# A minibinder at the surface of a NimA-like flavoprotein

Target, a nitroimidazole reductase NimA-like FMN-containing flavoprotein: MYRNDGFRELSRQECLRRLSQADVGRVIFTRDALPAVLPVNFLLEPDGTVLLRTSASSEMVRAVDGAVVAFEGDAFDAAAHAGWSVVVTGLASVVTDSTDHDRLTRSGLRSWVAWPDEVFVRIEPELVTGRELPGGRSMCEVSVAP

Starting minibinder, 86 residues: SLAMVSKIFYGLQEVLEYRDEMTEAQMKEFFRKMLKLNNISVNDISKDDFSTLRVHLKEFKGDLDYTDDDADKVMDLFIEYVEENR

Predicted structure:
Amino acid sequence: MYRNDGFRELSRQECLRRLSQADVGRVIFTRDALPAVLPVNFLLEPDGTVLLRTSASSEMVRAVDGAVVAFEGDAFDAAAHAGWSVVVTGLASVVTDSTDHDRLTRSGLRSWVAWPDEVFVRIEPELVTGRELPGGRSMCEVSVAP
Amino acid sequence: SLAMVSKIFYGLQEVLEYRDEMTEAQMKEFFRKMLKLNNISVNDISKDDFSTLRVHLKEFKGDLDYTDDDADKVMDLFIEYVEENR
């Protein structure tokens, strides 16, 4: 149901479906008692876990390990006046297992920057919330909408 | 790849959510659009990927109400689509 501002709240599954279509999002975290935002490439795992690839020396990695963070993904088509925004909130943790790291390196998760000291971060999907504009419905929803 | 499998997984779950409102032809058209949207060639999808997707659809249903049989039916149709278009 769309709200008065033109947005419809998305269910958890609707959020994850939209988020899966994007390759870039933003991590929102606390650094020096202030909010910080960092654009990152990501992949969405089948259970809704957000997977990031970054540098082990990044201040983001140190700041987020063991902390609750937010991750935001979106897509907007200005010509169609359509789009969606999803926020995943949950515990972030650095992947430390070498076998898991090697598997993730082969995963196809793209990175804008090559890091010699790359590391993976997982964000657990403890809260998943999202909103869409009229044209942001999924392909199945458009086909079968009442 | 893991990224490709993830994108396909969520697409198949969408078909499963609306399965009672779609014909097989509509499901195949959705598969075509989903693969095109994600720049996935049918030739990139291996038999191991099919096995992984089938397991994931059964294991990670989330809040959706489909059964394992429903997942198998949509997975069989997806495999049929992919093989027809190689």
């Amino acid at each position: 149901m769309y709200r008065n501002d033109g947005f419809r709240e998305l269910s958890r599954q609707e959020c994850l479906r939209r988020l899966s279509q994007a390759d870039v999002g933003r991590v929102i975290f606390t650094r020096d008692a202030l909010p910080a935002v960092l654009p990152v490439n990501f992949l969405l795992e089948p259970d809704g876990t957000v997977l990031l690839r970054t540098s082990a020396s990044s201040e983001m990695v140190r700041a987020v390990d063991g902390a609750v963070v937010a991750f935001e993904g979106d897509a907007f088509d200005a010509a169609a006046h359509a789009g969606w925004s999803v926020v995943v909130t949950g515990l972030a943790s650095v992947v430390t297992d070498s076998t898991d790291h090697d598997r993730l390196t082969r995963s196809g998760l793209r990175s804008w920057v090559a890091w010699p000291d790359e590391v993976f971060v997982r964000i657990e999907p403890e809260l998943v919330t999202g909103r869409e504009l009229p044209g942001g419905r999924s392909m199945c929803e458009v086909s079968v909408a009442p | 790849s893991l990224a490709m499998v993830s994108k396909i997984f969520y697409g198949l779950q969408e078909v499963l959510e609306y399965r009672d409102e779609m014909t097989e032809a509509q499901m195949k058209e959705f598969f075509r659009k989903m693969l095109k949207l994600n720049n996935i060639s049918v030739n990139d999808i291996s038999k191991d990927d099919f096995s992984t997707l089938r397991v994931h659809l059964k294991e990670f249903k989330g809040d959706l109400d489909y059964t394992d049989d429903d997942a198998d039916k949509v997975m069989d149709l997806f495999i049929e689509y992919v093989e027809e278009n190689r």

The site comprised a target helix bearing Gln13, Arg17 and Ser20, a strand and turn from Leu43 to Gly48, a loop around Ser107, and the stretch from Ser138 to Val144. The binder laid its first helix across these, with further contacts from its second and third helices and its loops.

All structures and binding outcomes described here were computed, and none was measured. Each variant was made from the best design so far, called the template, and compared with it.

## The first helix and its flanks

Together, F9T and L37V were predicted to be very harmful to binding. Binder Phe9 had rested on target Pro46, while binder Leu37 had only grazed target Gln21 and Met139. The variant could not be placed reliably. Losing the aromatic cover over the proline was a plausible cause, though neither edit was tested alone.

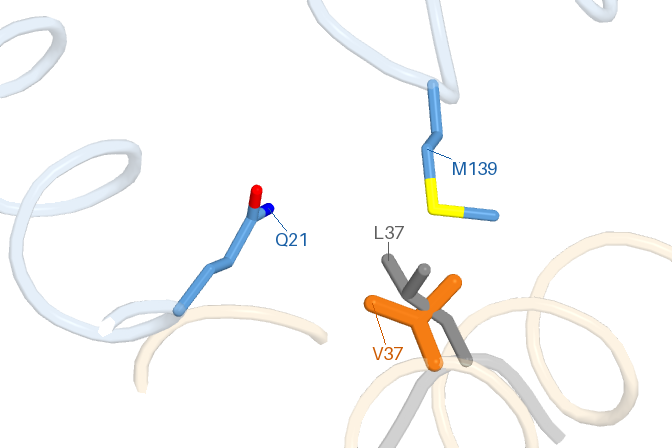
L37V beside target Gln21 and Met139, with the old side chain gray, the new one orange and target residues blue. Here and below, any dashes link polar atoms that lie close in one sampled model; a bond that most other predictions lack is treated as absent in the text.

Once S1H, E14Q and F60W were made, the modelled interaction was severely undermined, leaving no dependable pose. Binder Ser1 had been peripheral, and Phe60 had lain against target Pro46 and Asp47. Binder Glu14 had hydrogen-bonded to target Ser138 and the Cys140 backbone. Neutral glutamine may have accepted those bonds less well, or tryptophan may have crowded the turn.

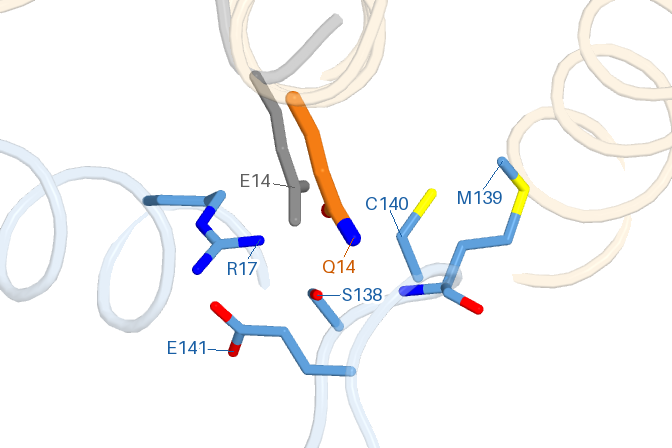
E14Q with target Arg17 and Ser138 through Glu141.

The combination of S6E, Y10F and Y18D was strongly affinity-reducing in the prediction, and its placement was uncertain. Binder Ser6 had hydrogen-bonded to the target backbone at Leu44, Tyr10 to the backbone at Glu45, Pro46 and Gly48, and Tyr18 to target Glu141. Every edit removed a bonding hydroxyl, so any could have contributed.

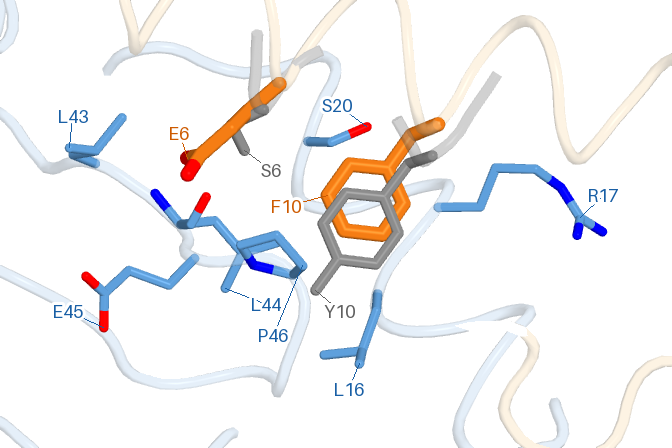
Y10F and S6E with target Leu16, Ser20 and Leu43 through Pro46.

The K7I and F60Y variant was expected to lose much of its affinity. Binder Lys7 had formed a salt bridge with target Asp23 and a hydrogen bond to the target's Ser20 backbone, neither possible for an isoleucine side chain. With no convincing complex, the effect of the added hydroxyl at binder position 60 remained unknown.

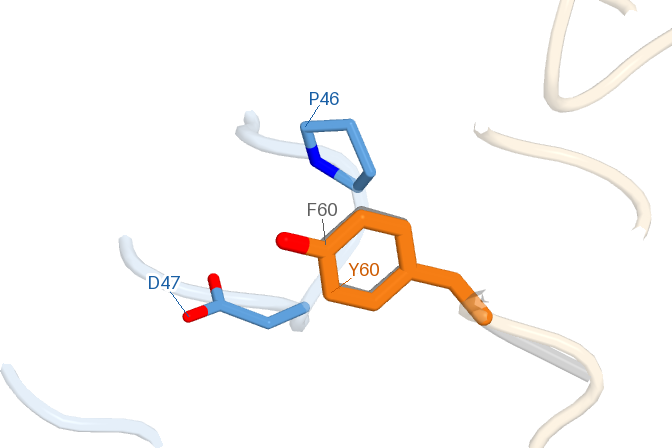
F60Y beside target Pro46 and Asp47.

S1Y with F9L made predicted binding far worse, again without a trustworthy pose. Binder Ser1 had only brushed target Ser107 and Gly108, although tyrosine might have crowded them. Alternatively, leucine, like threonine earlier, may have been a poor substitute for a flat ring against target Pro46.

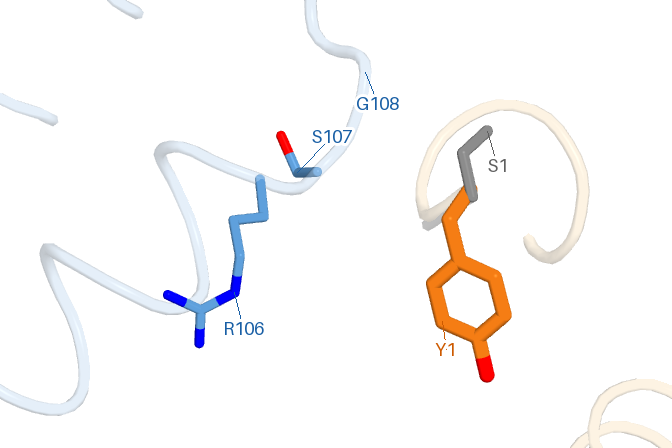
S1Y, laid onto the earlier design's pose, with target Arg106, Ser107 and Gly108.

E14H with M22F was harmful to computed binding. Binder His14 hydrogen-bonded to target Arg17 but gave up the glutamate's bonds to Ser138 and Cys140. Binder residue 22 exchanged target Cys140 for Val144 and Pro146, and binder Tyr18 lost its contacts with Cys140 and Glu141. The grip around the target's cysteine appeared to have slipped.

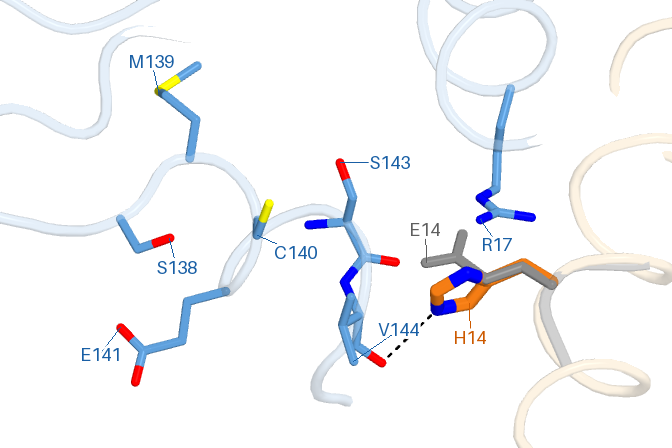
E14H with target Arg17, Ser138, Cys140, Ser143 and Val144.

## The rim of the interface

Once F60L and K61R were made, the predicted interaction was strengthened, and this variant became the template. Binder Leu60 kept the packing against target Pro46 and Asp47, while Arg61 just reached target Gln13, where lysine had made no steady contact. Farther away, binder Leu2 gained packing with target Glu45, and binder Ala3 with target Leu43 and Gly108. The binder may have settled differently, since the local contacts explained little.

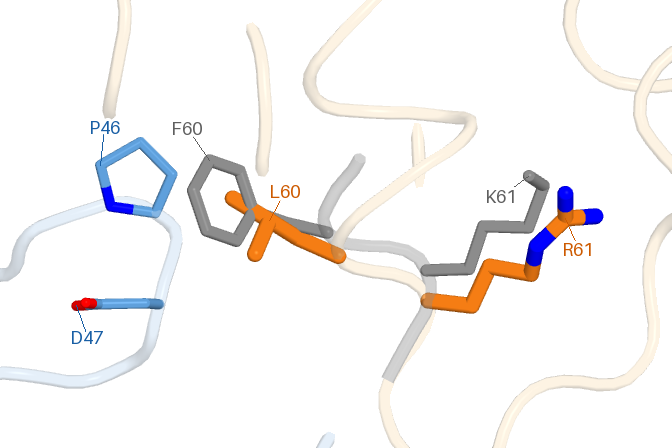
F60L and K61R with target Pro46 and Asp47.

L2R with Y18R was modelled as a strongly affinity-reducing change. Binder Arg2 kept most of leucine's contacts and formed a salt bridge with target Glu45. Binder Arg18, however, lost tyrosine's hold on target Cys140 and Glu141, and binder Glu14 and Met22 also stopped packing against Cys140. These losses probably outweighed the new charge pair.

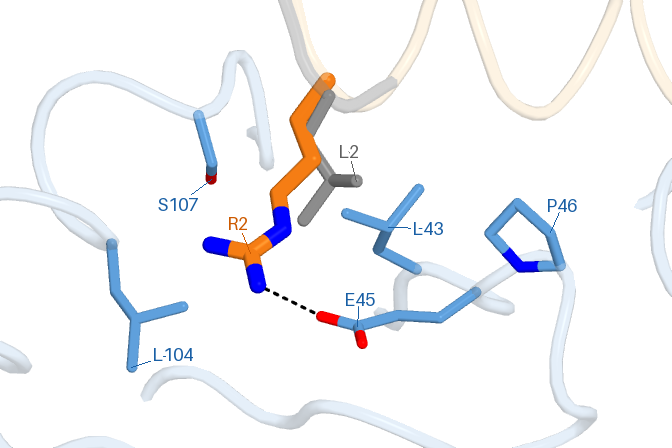
L2R with target Leu43, Glu45 and Ser107.

The R19K, E21K and L37E variant was expected to keep roughly the template's affinity, and was not carried forward. Binder position 19 made no steady contact either way, position 21 lost a faint touch on target Val144, and position 37 lost its packing against target Met139. These outer contacts seemed dispensable.

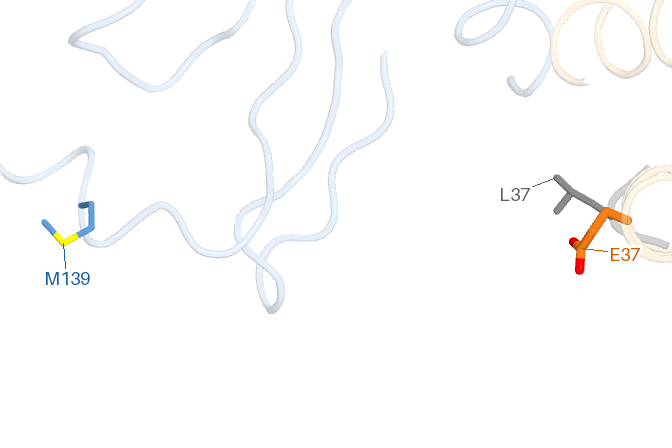
L37E beside target Met139.

## Around target Arg17 and Cys140

E14M with D63S made computed binding far worse, and no reliable pose emerged. Binder Asp63 had only skimmed target Ser11 through Gln13. The likelier cause lay at binder position 14, where methionine offered length but could not reproduce the carboxylate's bonds to target Ser138 and the Cys140 backbone.

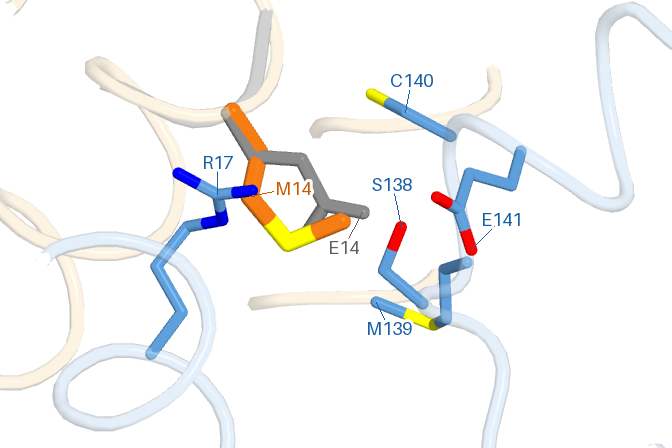
E14M, laid onto the earlier design's pose, with target Arg17 and Ser138 through Glu141.

Q13D with H56Y was highly beneficial to predicted binding, and both edits entered the template. Binder Asp13 kept glutamine's hydrogen bond to target Gln13 and added a salt bridge and a backbone hydrogen bond with target Arg17. Binder Glu17 gained packing against that arginine, although binder Glu14 lost its bond to the target's Cys140 backbone. Binder Tyr56 lay on target Pro46, as histidine had. The new charge pair was an appealing explanation, but the larger ring may also have helped.

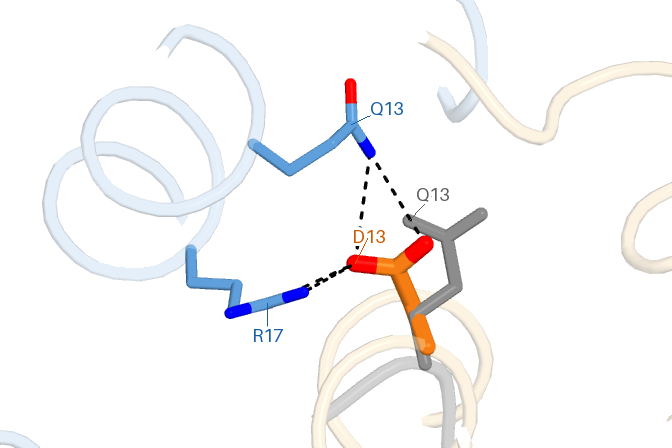
Q13D with target Gln13 and Arg17.

Once L2I, E17L and M34S were made, the modelled interaction was greatly undermined. Binder Ile2 traded target Glu45 for Arg103, and binder position 34 stayed marginal. Binder Leu17 lost the salt bridge to target Arg17, and binder Asp13 lost its backbone bond to the same residue. Removing an acid beside the arginine probably mattered most.

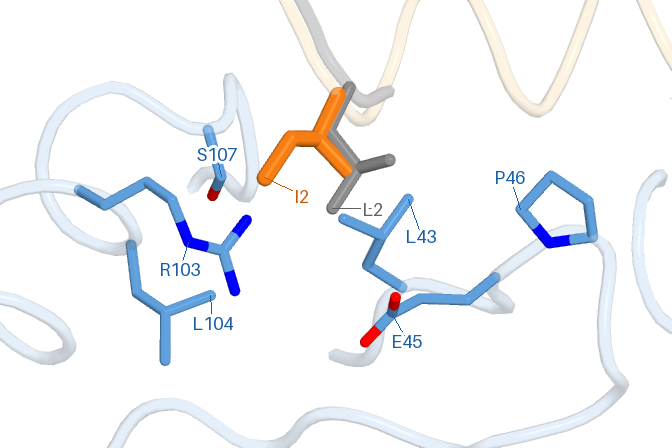
L2I with target Leu43, Glu45, Arg103 and Ser107.

The K7M, Y18T and M22Y variant was computed to be strongly affinity-reducing and had no well-defined placement. Binder Lys7 had bonded to the target's Ser20 backbone, while binder Tyr18 and Met22 had covered target Cys140 and Val144. Threonine, like aspartate and arginine before it, may have lacked the broad surface needed at position 18, though each came with other edits.

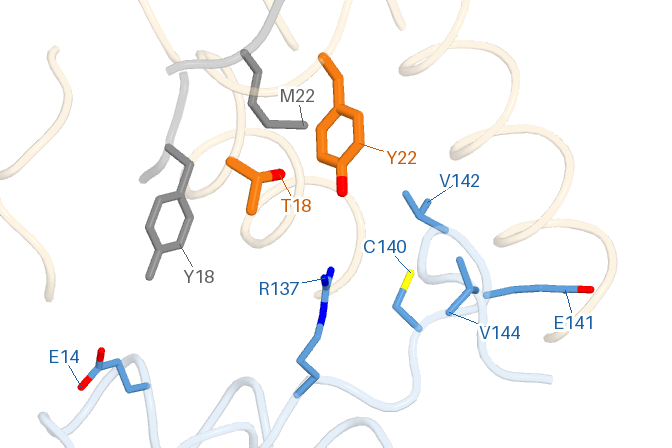
Y18T and M22Y with target Cys140, Glu141 and Val144.

The E17D, T52A and L60F variant was predicted to gain affinity, and became the template. Binder Asp17 kept the salt bridge to target Arg17 but no longer lay close to the target's Glu14, so the shorter acid plausibly eased repulsion. Binder position 52 had no steady contact before or after, and the restored Phe60 touched the same residues as leucine. Binder Glu14 regained its bond to the target's Cys140 backbone, and binder Asp63 gained bonds to the backbone of target Arg12 and Gln13. No single edit could be credited.

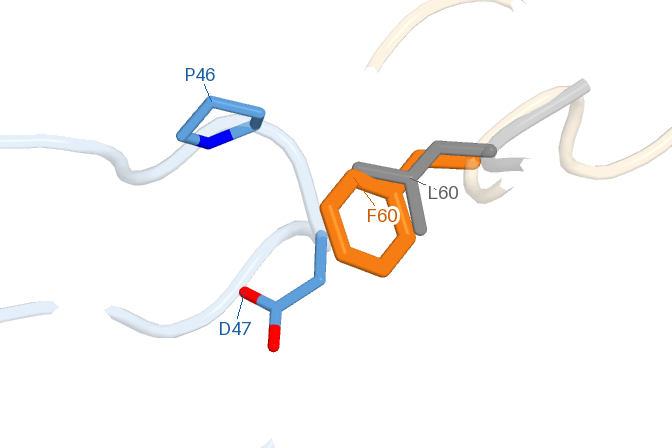
L60F beside target Pro46 and Asp47.

F9H, E14D and K36E together made predicted binding worse. Binder His9 stayed on target Pro46 and added a bond to its backbone, while binder position 36 remained out of contact. Binder Asp14 kept the bond to target Ser138 and gained a salt bridge with Arg17, but lost the bonds to the Met139 and Cys140 backbone. Binder Asp63 also lost its hydrogen bonds. Here, shortening an acid may have sacrificed useful reach.

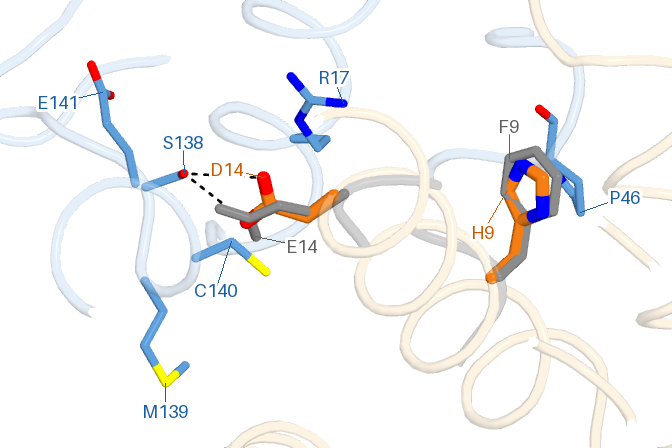
E14D and F9H with target Arg17, Pro46 and Ser138 through Glu141.

The combination of E14D, D17E and S51K was harmful to modelled binding. Binder Asp14 again traded bonds to the target backbone for a salt bridge, and binder Glu17 again approached the target's Glu14. Binder position 51 made no steady contact, while Asp13 recovered its backbone bond with target Arg17. Both acid edits preserved charge, suggesting that carboxylate placement mattered.

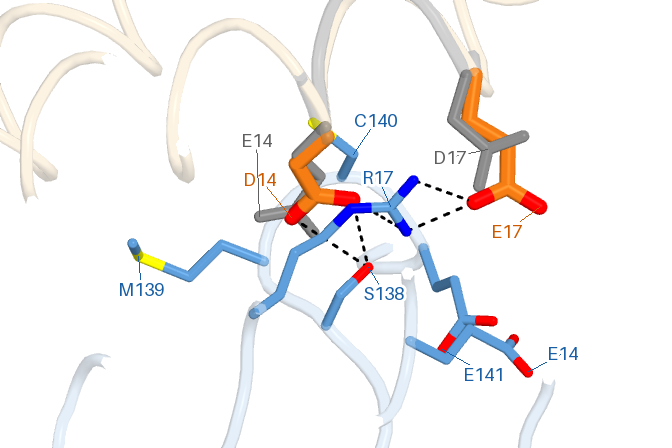
E14D and D17E with target Glu14, Arg17 and Ser138 through Glu141.

## The whole interface

The best design carried Q13D, E17D, T52A, H56Y and K61R, with position 60 back at phenylalanine. It was predicted to bind far better than the start, and its interface was modelled with confidence.

Final sequence: SLAMVSKIFYGLDEVLDYRDEMTEAQMKEFFRKMLKLNNISVNDISKDDFSALRVYLKEFRGDLDYTDDDADKVMDLFIEYVEENR

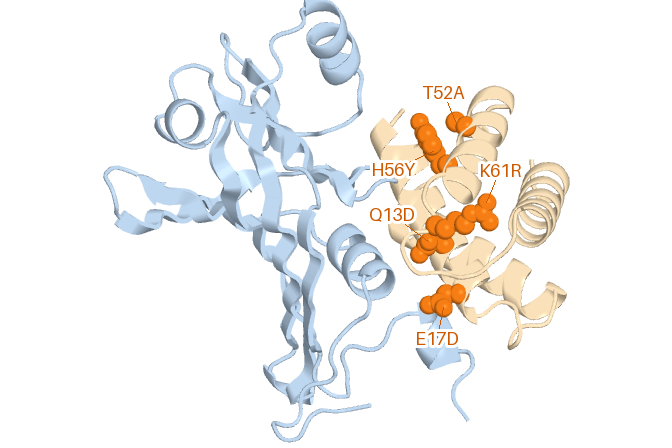
The final complex, with the target pale blue, the binder pale orange and side chains that differ from the start as orange spheres.

The predictions favored a first helix carrying acids of particular lengths: aspartates at binder positions 13 and 17 to pair with target Arg17, and glutamate at 14 to reach target Ser138 and the adjoining backbone. They also favored rings at binder positions 9, 10 and 56 around target Pro46, phenylalanine or leucine at 60, and binder Tyr18 and Met22 over target Cys140. Binder Ser6, Lys7 and Tyr10 supplied hydrogen bonds to the target backbone in every template.

Because edits always came in groups, these preferences remained inferences. The predictions argued against replacing binder Glu14, Phe9 or Tyr18, placing a hydrophobic residue at 17, or removing side chains that bonded to the target backbone. Binder positions 19, 21 and 37 appeared to leave more room for change.